# Mutating a minibinder against the helical face of Csm2

The surface covered by this binder was a mostly helical face of the bacterial CRISPR system Cms protein Csm2, where small residues and tyrosines lay among charged side chains. The binder was a three-helix miniprotein of 65 residues.

Target sequence: MNQSGKKEYYSSGGRGGHGYKQGSGMGAQDREDSWSRRRGEELKDLSKIDAAKIVEISDDVGKRLKEADLKINQIRRFLDEVRQIESDLKRGRFNPDRIILLRPKLAYAVGRQPKVKDLMNVLDPALQSGAKSEENFNKLLRLIEGIVAYHRYYGGSN

Starting binder: SEDLALWKAQAELYERLLSAPERFTPSEREFYRKAAEVYRREVKRGKPSRDARRFLLRLAREVRR

Predicted starting complex, target first:
């Protein structure tokens, strides 16, 4: 458990009885200040994100997902749809609704494998912003490409 | 402009992968080499080409191996 320091764990008060999760509120659950939510916040408006930031985020996310032992197969259906949408863009079809529909596909992957939750935290704001224009979608595509490539670079597998 | 900077960054990504070639199969290395070439060509041209988009379609499959 790398989310919480041992010091917090020891000084949690020891009282658990009611919906008390103050000690666990800093734990591994979906917190507003997690690394993945902070990266997601940086991506909420892709029109303001330059190439250097895309590289930085994709590198960091790829590494962290490998460290969490995410397998690319666990997001295969999501990636297949991303590739389909990109193929349609080649034919001149920019379809924001298909991009927005990637959000439930990613949430479904989280339901099957909780390890995907951090990826969803990163990508969900970027999916919403990526649907706003073809320029933003191109940045989203490069971000996803980079995440998958860096995951492999750091030793990740299928 | 901003697209060109992004494509330059993607070429550099694949070139970085190739700087550690022992991590990859021959098929993966050939894919990365071609991807870097396509992105570099697009930077030199100053506009996107259809060939660059085909490499994204293959990325997850090649990493799968």
């Amino acid at each position: 458990m790398n989310q919480s320091g041992k010091k917090e764990y020891y000084s949690s008060g020891g009282r658990g009885g009611h919906g008390y999760k103050q000690g666990s509120g800093m734990g591994a659950q979906d917190r507003e200040d997690s690394w993945s939510r902070r990266r997601g916040e940086e991506l909420k408006d892709l029109s303001k994100i330059d190439a250097a930031k895309i590289v930085e985020i994709s590198d960091d996310v790829g590494k962290r997902l490998k460290e969490a032992d995410l397998k690319i197969n666990q997001i295969r259906r999501f990636l297949d749809e991303v590739r389909q949408i990109e193929s349609d863009l080649k034919r001149g079809r920019f379809n924001p609704d298909r991009i927005i529909l990637l959000r439930p596909k990613l949430a479904y992957a989280v339901g099957r494998q909780p390890k995907v939750k951090d990826l969803m935290n990163v990508l969900d704001p970027a999916l919403q912003s990526g649907a706003k224009s073809e320029e933003n979608f191109n940045k989203l595509l490069r971000l996803i490409e980079g995440i998958v490539a860096y995951h492999r670079y750091y030793g990740g597998s299928n | 402009s901003e697209d060109l900077a992004l494509w330059k960054a993607q070429a550099e990504l694949y070139e970085r992968l190739l700087s550690a070639p022992e991590r990859f199969t021959p098929s993966e290395r050939e894919f990365y080499r071609k991807a870097a070439e396509v992105y570099r060509r697009e930077v030199k041209r100053g506009k996107p080409s259809r060939d660059a988009r085909r490499f994204l379609l293959r990325l997850a499959r090649e990493v799968r191996r």

Nothing was tested at the bench: the structures and all changes in binding came from computation. Each step mutated the best design so far and was compared with it.

## The starting contacts across helices and loop

Step 1 combined L6Y and R58F. In helix 1 of the binder, Leu6 rested against the target's Ala51, Ile54, Lys139 and Arg142, while Arg58 in helix 3 had no lasting contact. With both mutations, the binder was predicted to bind much worse, and it had no reliable placement on the target. A tyrosine may have been too bulky for the leucine's niche, though R58F could also have contributed.

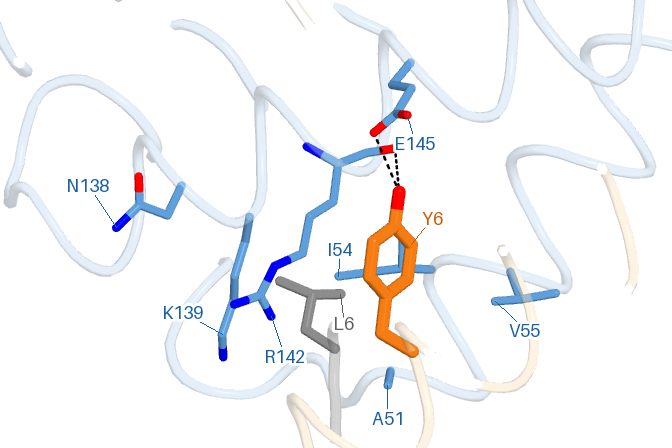
L6Y beside target Ala51, Ile54, Lys139 and Arg142, with the old side chain gray, the new one orange and target residues blue. Here and below, any dashes link polar atoms that lie close in one sampled model; the text counts only contacts that most of the models share.

Step 2 paired Y14F with L57V. The binder's Tyr14 lay against target Glu145 and hydrogen-bonded to it, and Leu57 in helix 3 touched target Arg83 and Ser87. Predicted binding deteriorated sharply, leaving no trustworthy docked structure. Phenylalanine lacks the hydroxyl that bonded to the glutamate, which made Y14F a plausible cause, although the pair was not separated.

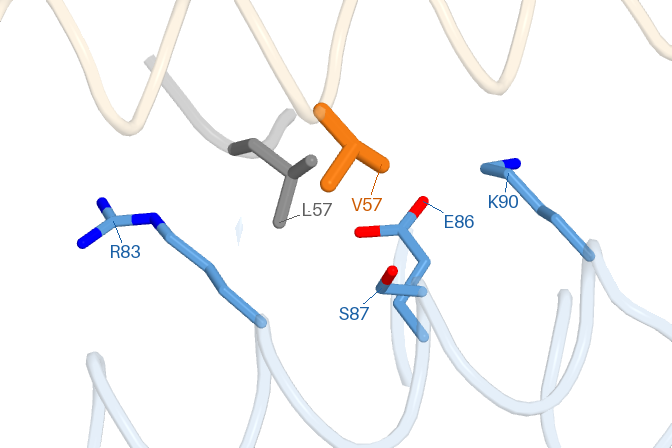
L57V with target Arg83, Glu86, Ser87 and Lys90.

Step 3 was Y39W alone. From binder helix 2, Tyr39 hydrogen-bonded to the target's Arg142 and Glu145 and leaned on the latter. Modelled binding was severely impaired, and no clear binding mode emerged. A tyrosine hydroxyl can both donate and accept hydrogen bonds, which suits an acid next to a base. Tryptophan is larger and its ring NH only donates, so it probably could not serve both.

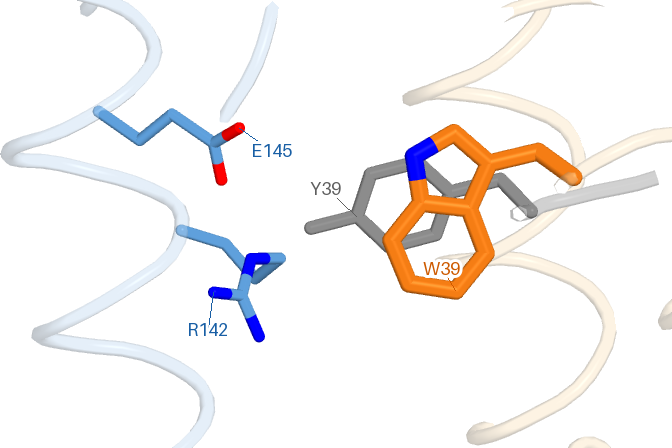
Y39W with target Arg142 and Glu145.

Step 4 introduced L13Y and R61L. Binder Leu13 sat on the target's Ala149 and Tyr150, and Arg61 in helix 3 was near the similarly charged target Arg83. This variant was expected to bind far less avidly than the best design so far, and its position was uncertain. Any relief of charge repulsion was apparently outweighed, perhaps because a rigid ring at position 13 crowded the target helix.

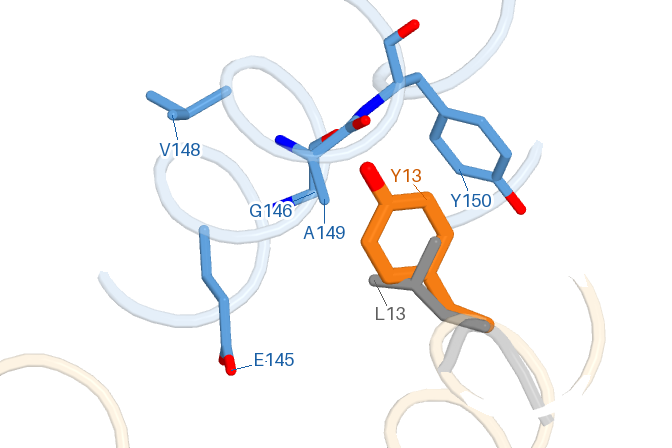
L13Y, with the variant laid onto the earlier design's pose, near target Gly146, Ala149 and Tyr150.

Step 5 combined Y14F with R64S, changing the binder tyrosine bonded to target Glu145 and a tail arginine that only grazed target Asn158. The prediction was a much looser binder with no settled orientation. Two different pairs containing Y14F had now fared badly, which strengthened the case for that hydroxyl without proving it.

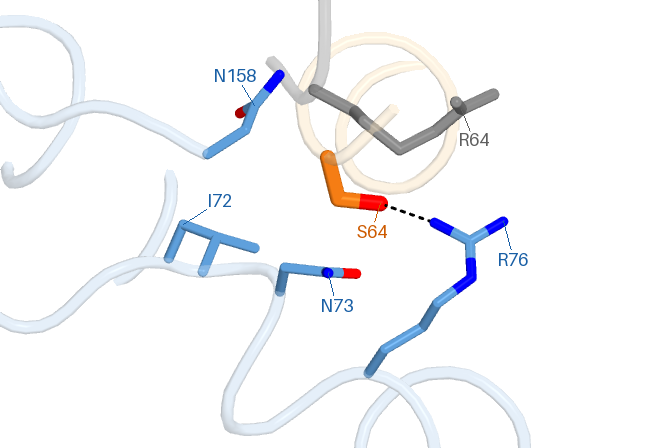
R64S with target Ile72, Asn73, Arg76 and Asn158.

Step 6 was R23A, in the loop after binder helix 1. Arg23 hydrogen-bonded through its backbone to target Arg152, bonded to the backbone of target Tyr153, and lay against that tyrosine. In silico this looked like a major downgrade, with no dependable complex. Alanine keeps the backbone atoms, so the loss probably reflected the long side chain's hold on Tyr153.

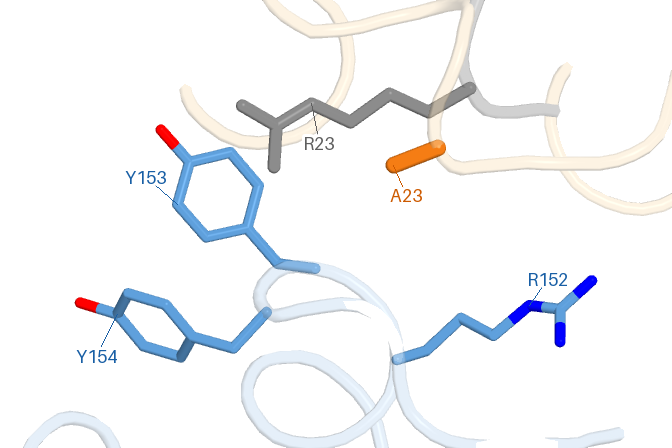
R23A with target Arg152, Tyr153 and Tyr154.

## Helix 1 along the Ala149 patch

Step 7 made L13F and V63A. The binder's Leu13 covered target Ala149 and Tyr150, whereas Val63 in helix 3 had no persistent partner on the target. Given these mutations, the binder was predicted to bind much worse and could not be placed with confidence. A second aromatic at position 13 had accompanied a large loss, again suggesting crowding, though again another mutation came with it.

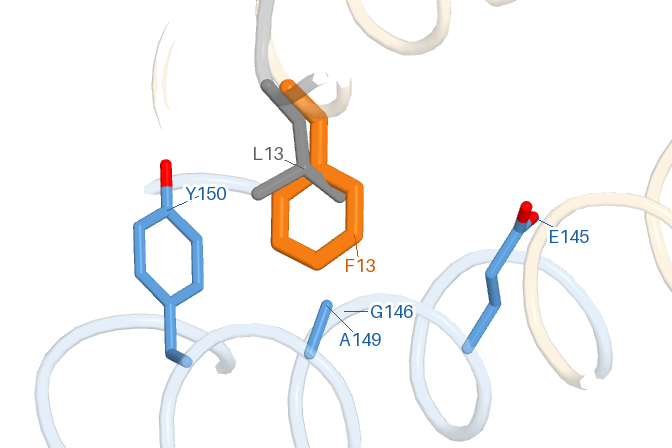
L13F, with the variant laid onto the earlier design's pose, near target Gly146, Ala149 and Tyr150.

Step 8 changed the same leucine alone, with L13M. Predicted binding improved, and this became the best design so far. Met13 kept the contacts with target Ala149 and Tyr150 and also reached Gly146. A glycine leaves a shallow hollow on a helix, and flexible, unbranched methionine could plausibly settle there more easily than leucine or a ring. Elsewhere, binder Leu56 met target Ile144 and binder Leu59 met Ala149, while binder Arg54 moved near the positive charge of target Lys90.

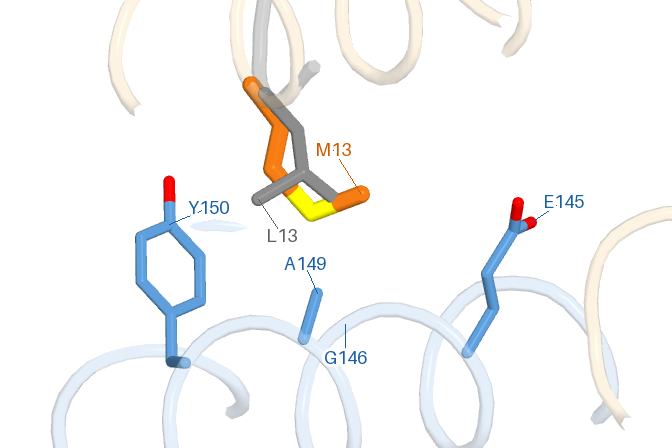
L13M with target Glu145, Gly146, Ala149 and Tyr150.

## The Tyr153 edge and the Lys90 flank

Step 9, on the Met13 design, was F24Q. This binder loop phenylalanine rested on the target's Arg152 and Tyr153. Computed binding was badly impaired. Gln24 held no stable contact, and although binder Ala20 now touched Tyr153, binder Trp7 and Arg50 came away from target Arg142 and Lys90, respectively. A flat aromatic face suits both arginine and tyrosine, and a polar amide was probably a poor substitute.

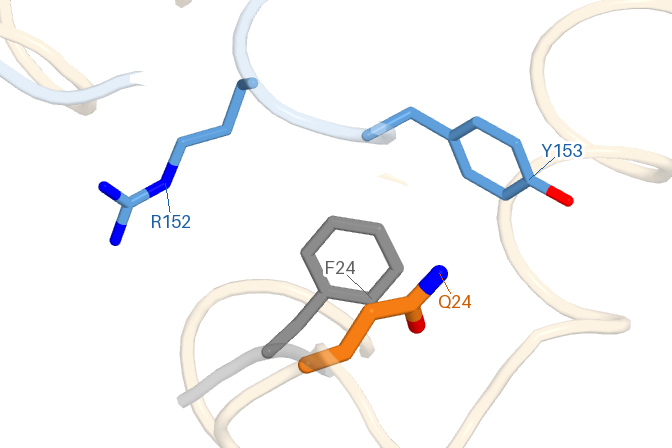
F24Q with target Arg152 and Tyr153.

Step 10 combined R16N and R54Q. In binder helix 1, Arg16 formed a salt bridge with target Asp59 and touched Tyr150, and in helix 3, Arg54 pressed against target Lys90 despite their matching charges. The variant was likely to bind far less avidly, according to the calculation. Asn16 lost hold of the target, while Gln54 lay on target Ser87 and hydrogen-bonded to its backbone. The contacts gained by binder Leu56 and Leu59 also disappeared. The missing salt bridge was the likelier cause, since asparagine is short and neutral.

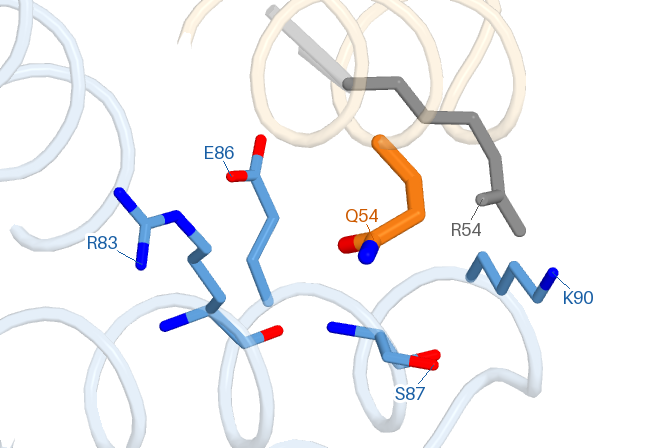
R54Q with target Arg83, Glu86, Ser87 and Lys90.

Step 11 changed only the arginine beside target Lys90, with R54P. The prediction put it on par with the best design so far, and it was not kept. Pro54 just brushed target Glu86. Proline usually strains a helix, so relief of repulsion may have offset a structural cost, or the position may have mattered little. Either reading pointed further toward R16N as the problem in step 10.

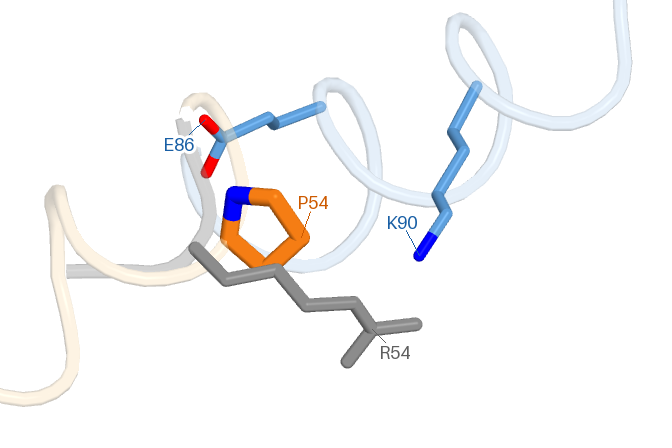
R54P with target Glu86 and Lys90.

Step 12 returned to the binder phenylalanine on target Arg152 and Tyr153, with F24W. On the computer it looked like a large downgrade. Trp24 still touched both residues, but binder Arg23 lost its backbone hydrogen bond to Arg152, and binder Tyr39 stopped leaning on target Arg142. The bigger ring may have displaced the loop. Taken with F24Q, this suggested that the site needed the right size as well as an aromatic face.

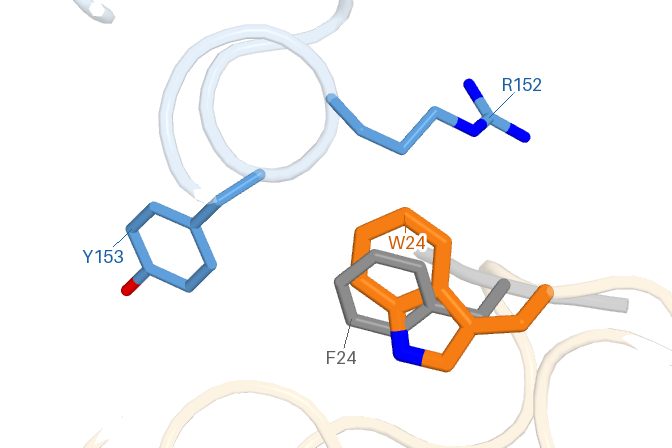
F24W with target Arg152 and Tyr153.

## Helix 2 and the neighboring helices

Step 13 was F31Y, at a position in binder helix 2 with no sustained target contact. With this mutation the binder was predicted to bind much better, and it became the best design so far. Tyr31 had no sustained contact either. Binder Gln10 gained a hydrogen bond to the backbone of target Arg142, and binder Leu57 gained contact with target Glu86 and Ser87. Meanwhile, binder Trp7, Arg50 and Leu56 lost their packing against the target. These shifts did not clearly explain the gain, though the new hydroxyl may have altered how the binder's helices sat together.

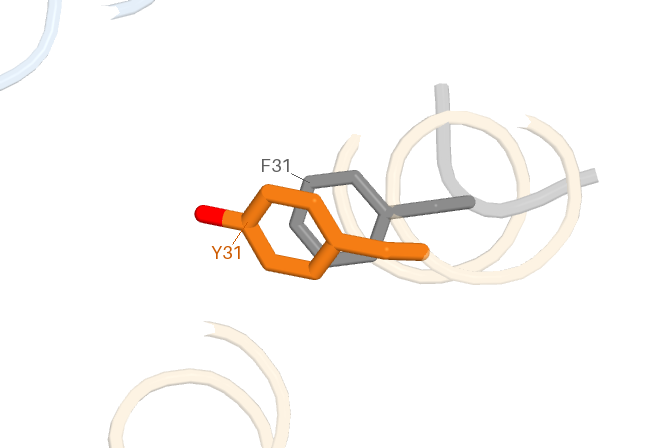
F31Y, with no target residue close enough to be drawn.

Step 14 added L17F and L57V to the design carrying Met13 and Tyr31. Binder Leu17, in helix 1, touched target Tyr153, and Leu57 lay across target Arg83, Glu86 and Ser87. Modelled binding improved, and both mutations were carried forward. Phe17 spread over target Ala149, Tyr150 and Tyr153, while Val57 retained Arg83 and Glu86.

Binder Glu2 also traded a salt bridge with target Lys139 for a hydrogen bond to the backbone of target Ala51, and binder Asp3 and Arg53 bonded to target Asn138. Broader aromatic packing was an appealing explanation, but neither mutation was tested alone. The result did show that Val57 could be tolerated here, adding to the suspicion of Y14F in step 2.

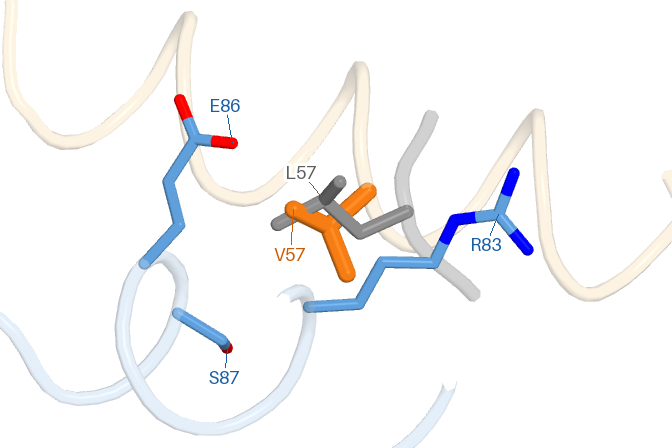
L57V with target Arg83, Glu86 and Ser87.

## Helix 1 from Ala51 to Tyr153

Step 15 was A9V, at a binder alanine that made only glancing contact with target Val55. Predicted binding was preserved with no clear gain, so Ala9 stayed. Val9 packed against target Ala51 and Val55, and binder Leu6 reached target Asn138. Binder Glu2 recovered its salt bridge to target Lys139 but let go of Asp50 and Ala51. The gains and losses may simply have cancelled.

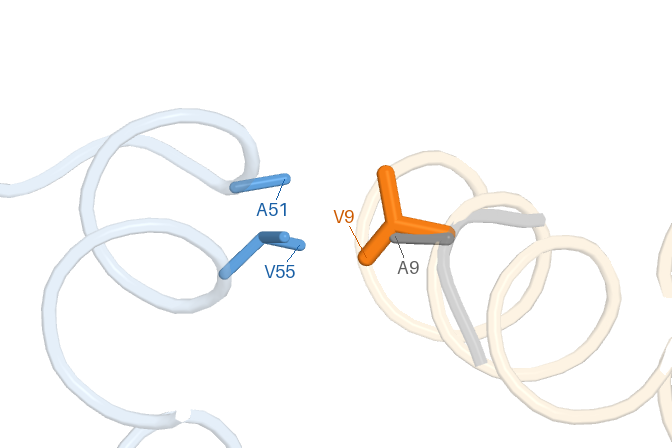
A9V with target Ala51 and Val55.

Step 16 paired L6V with Y32L. Binder Leu6 filled the niche formed by target Ala51, Ile54, Lys139 and Arg142, and Tyr32 in helix 2 skimmed target Arg152. The variant was expected to bind far less avidly and had no convincing docked arrangement. Valine is shorter and less comfortable in a helix. Together with step 1, this suggested that leucine was about the right size, although both tests included a second mutation.

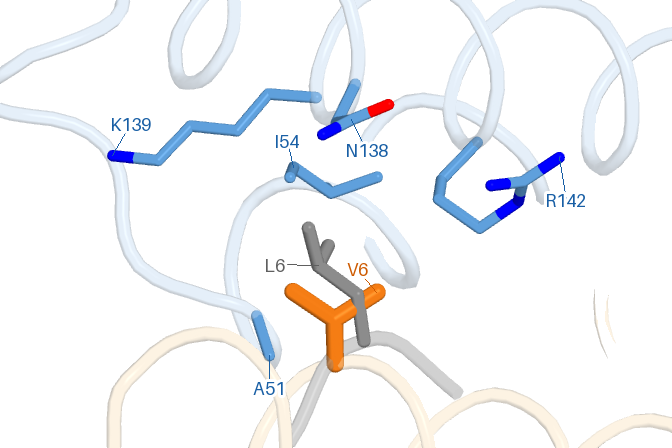
L6V with target Ala51, Ile54, Asn138, Lys139 and Arg142.

Step 17 was E2L. Near the start of binder helix 1, Glu2 touched target Asp50 and hydrogen-bonded to the backbone of Ala51. The computed outcome was a much looser binder. Leu2 found no regular partner, and the hydrogen bonds from binder Gln10 to the target Arg142 backbone and from binder Arg53 to target Asn138 were lost. Binder Arg64 also moved against the like-charged target Arg76. A leucine side chain cannot hydrogen-bond, so this end of the helix probably lost an anchor.

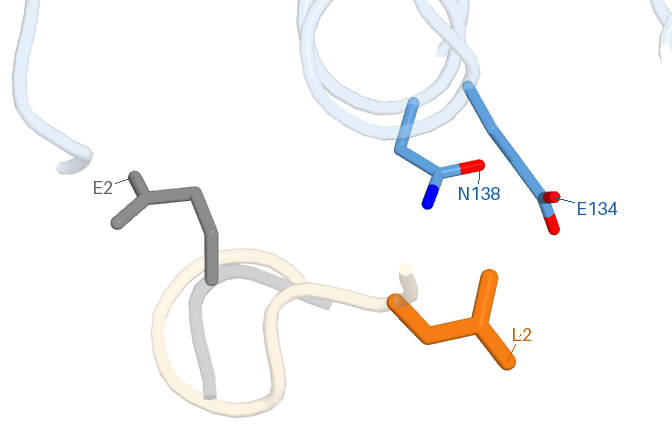
L2 replacing glutamate in E2L, with the old binder laid onto the new pose, near target Glu134 and Asn138.

Step 18 was F17V, at the binder ring spanning target Ala149, Tyr150 and Tyr153. In silico it looked like a steep downgrade, with no credible placement. Valine was probably too short to cover the patch, consistent with leucine having reached only Tyr153 and phenylalanine having extended farther.

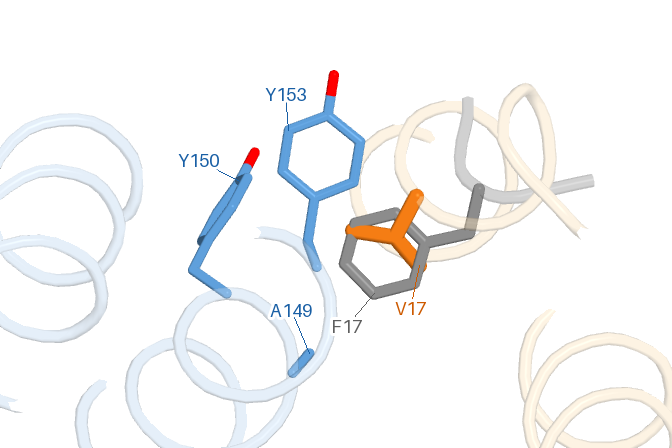
F17V with target Ala149, Tyr150 and Tyr153.

## What this face of Csm2 wanted

The best design overall came from step 14 and carried L13M, L17F, F31Y and L57V. It was predicted to bind far better than the starting binder, with a confidently modelled interface.

Best binder sequence: SEDLALWKAQAEMYERFLSAPERFTPSEREYYRKAAEVYRREVKRGKPSRDARRFLVRLAREVRR

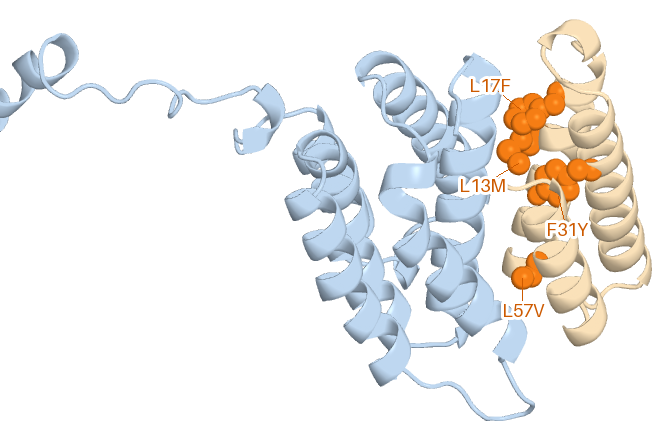
The whole final complex, with the target pale blue, the binder pale orange and side chains that differ from the start shown as orange spheres.

The predictions favored closely fitted hydrophobic side chains along binder helix 1: flexible Met13 over target Gly146, Ala149 and Tyr150, aromatic Phe17 extending to Tyr153, and probably Leu6 beside Ala51 and Ile54. In the binder loop, they favored long Arg23 and phenylalanine at 24 against target Arg152 and Tyr153.

They also favored polar anchors, with binder Tyr39 bridging target Arg142 and Glu145, and binder Glu2 at the target Ala51 backbone. Paired mutations gave less direct support for binder Tyr14 on Glu145 and Arg16 on Asp59. Binder Tyr31 was strongly favored without steady target contact, while positions 9 and 54, and apparently 57, allowed some freedom.

The changes to avoid, on these predictions, were tryptophan at binder positions 24 or 39, shrinking 17 or 23, losing the ring at 24, and stripping polar groups from the anchors. With less certainty, the same applied to rings at 13 and to a much larger or smaller side chain at 6.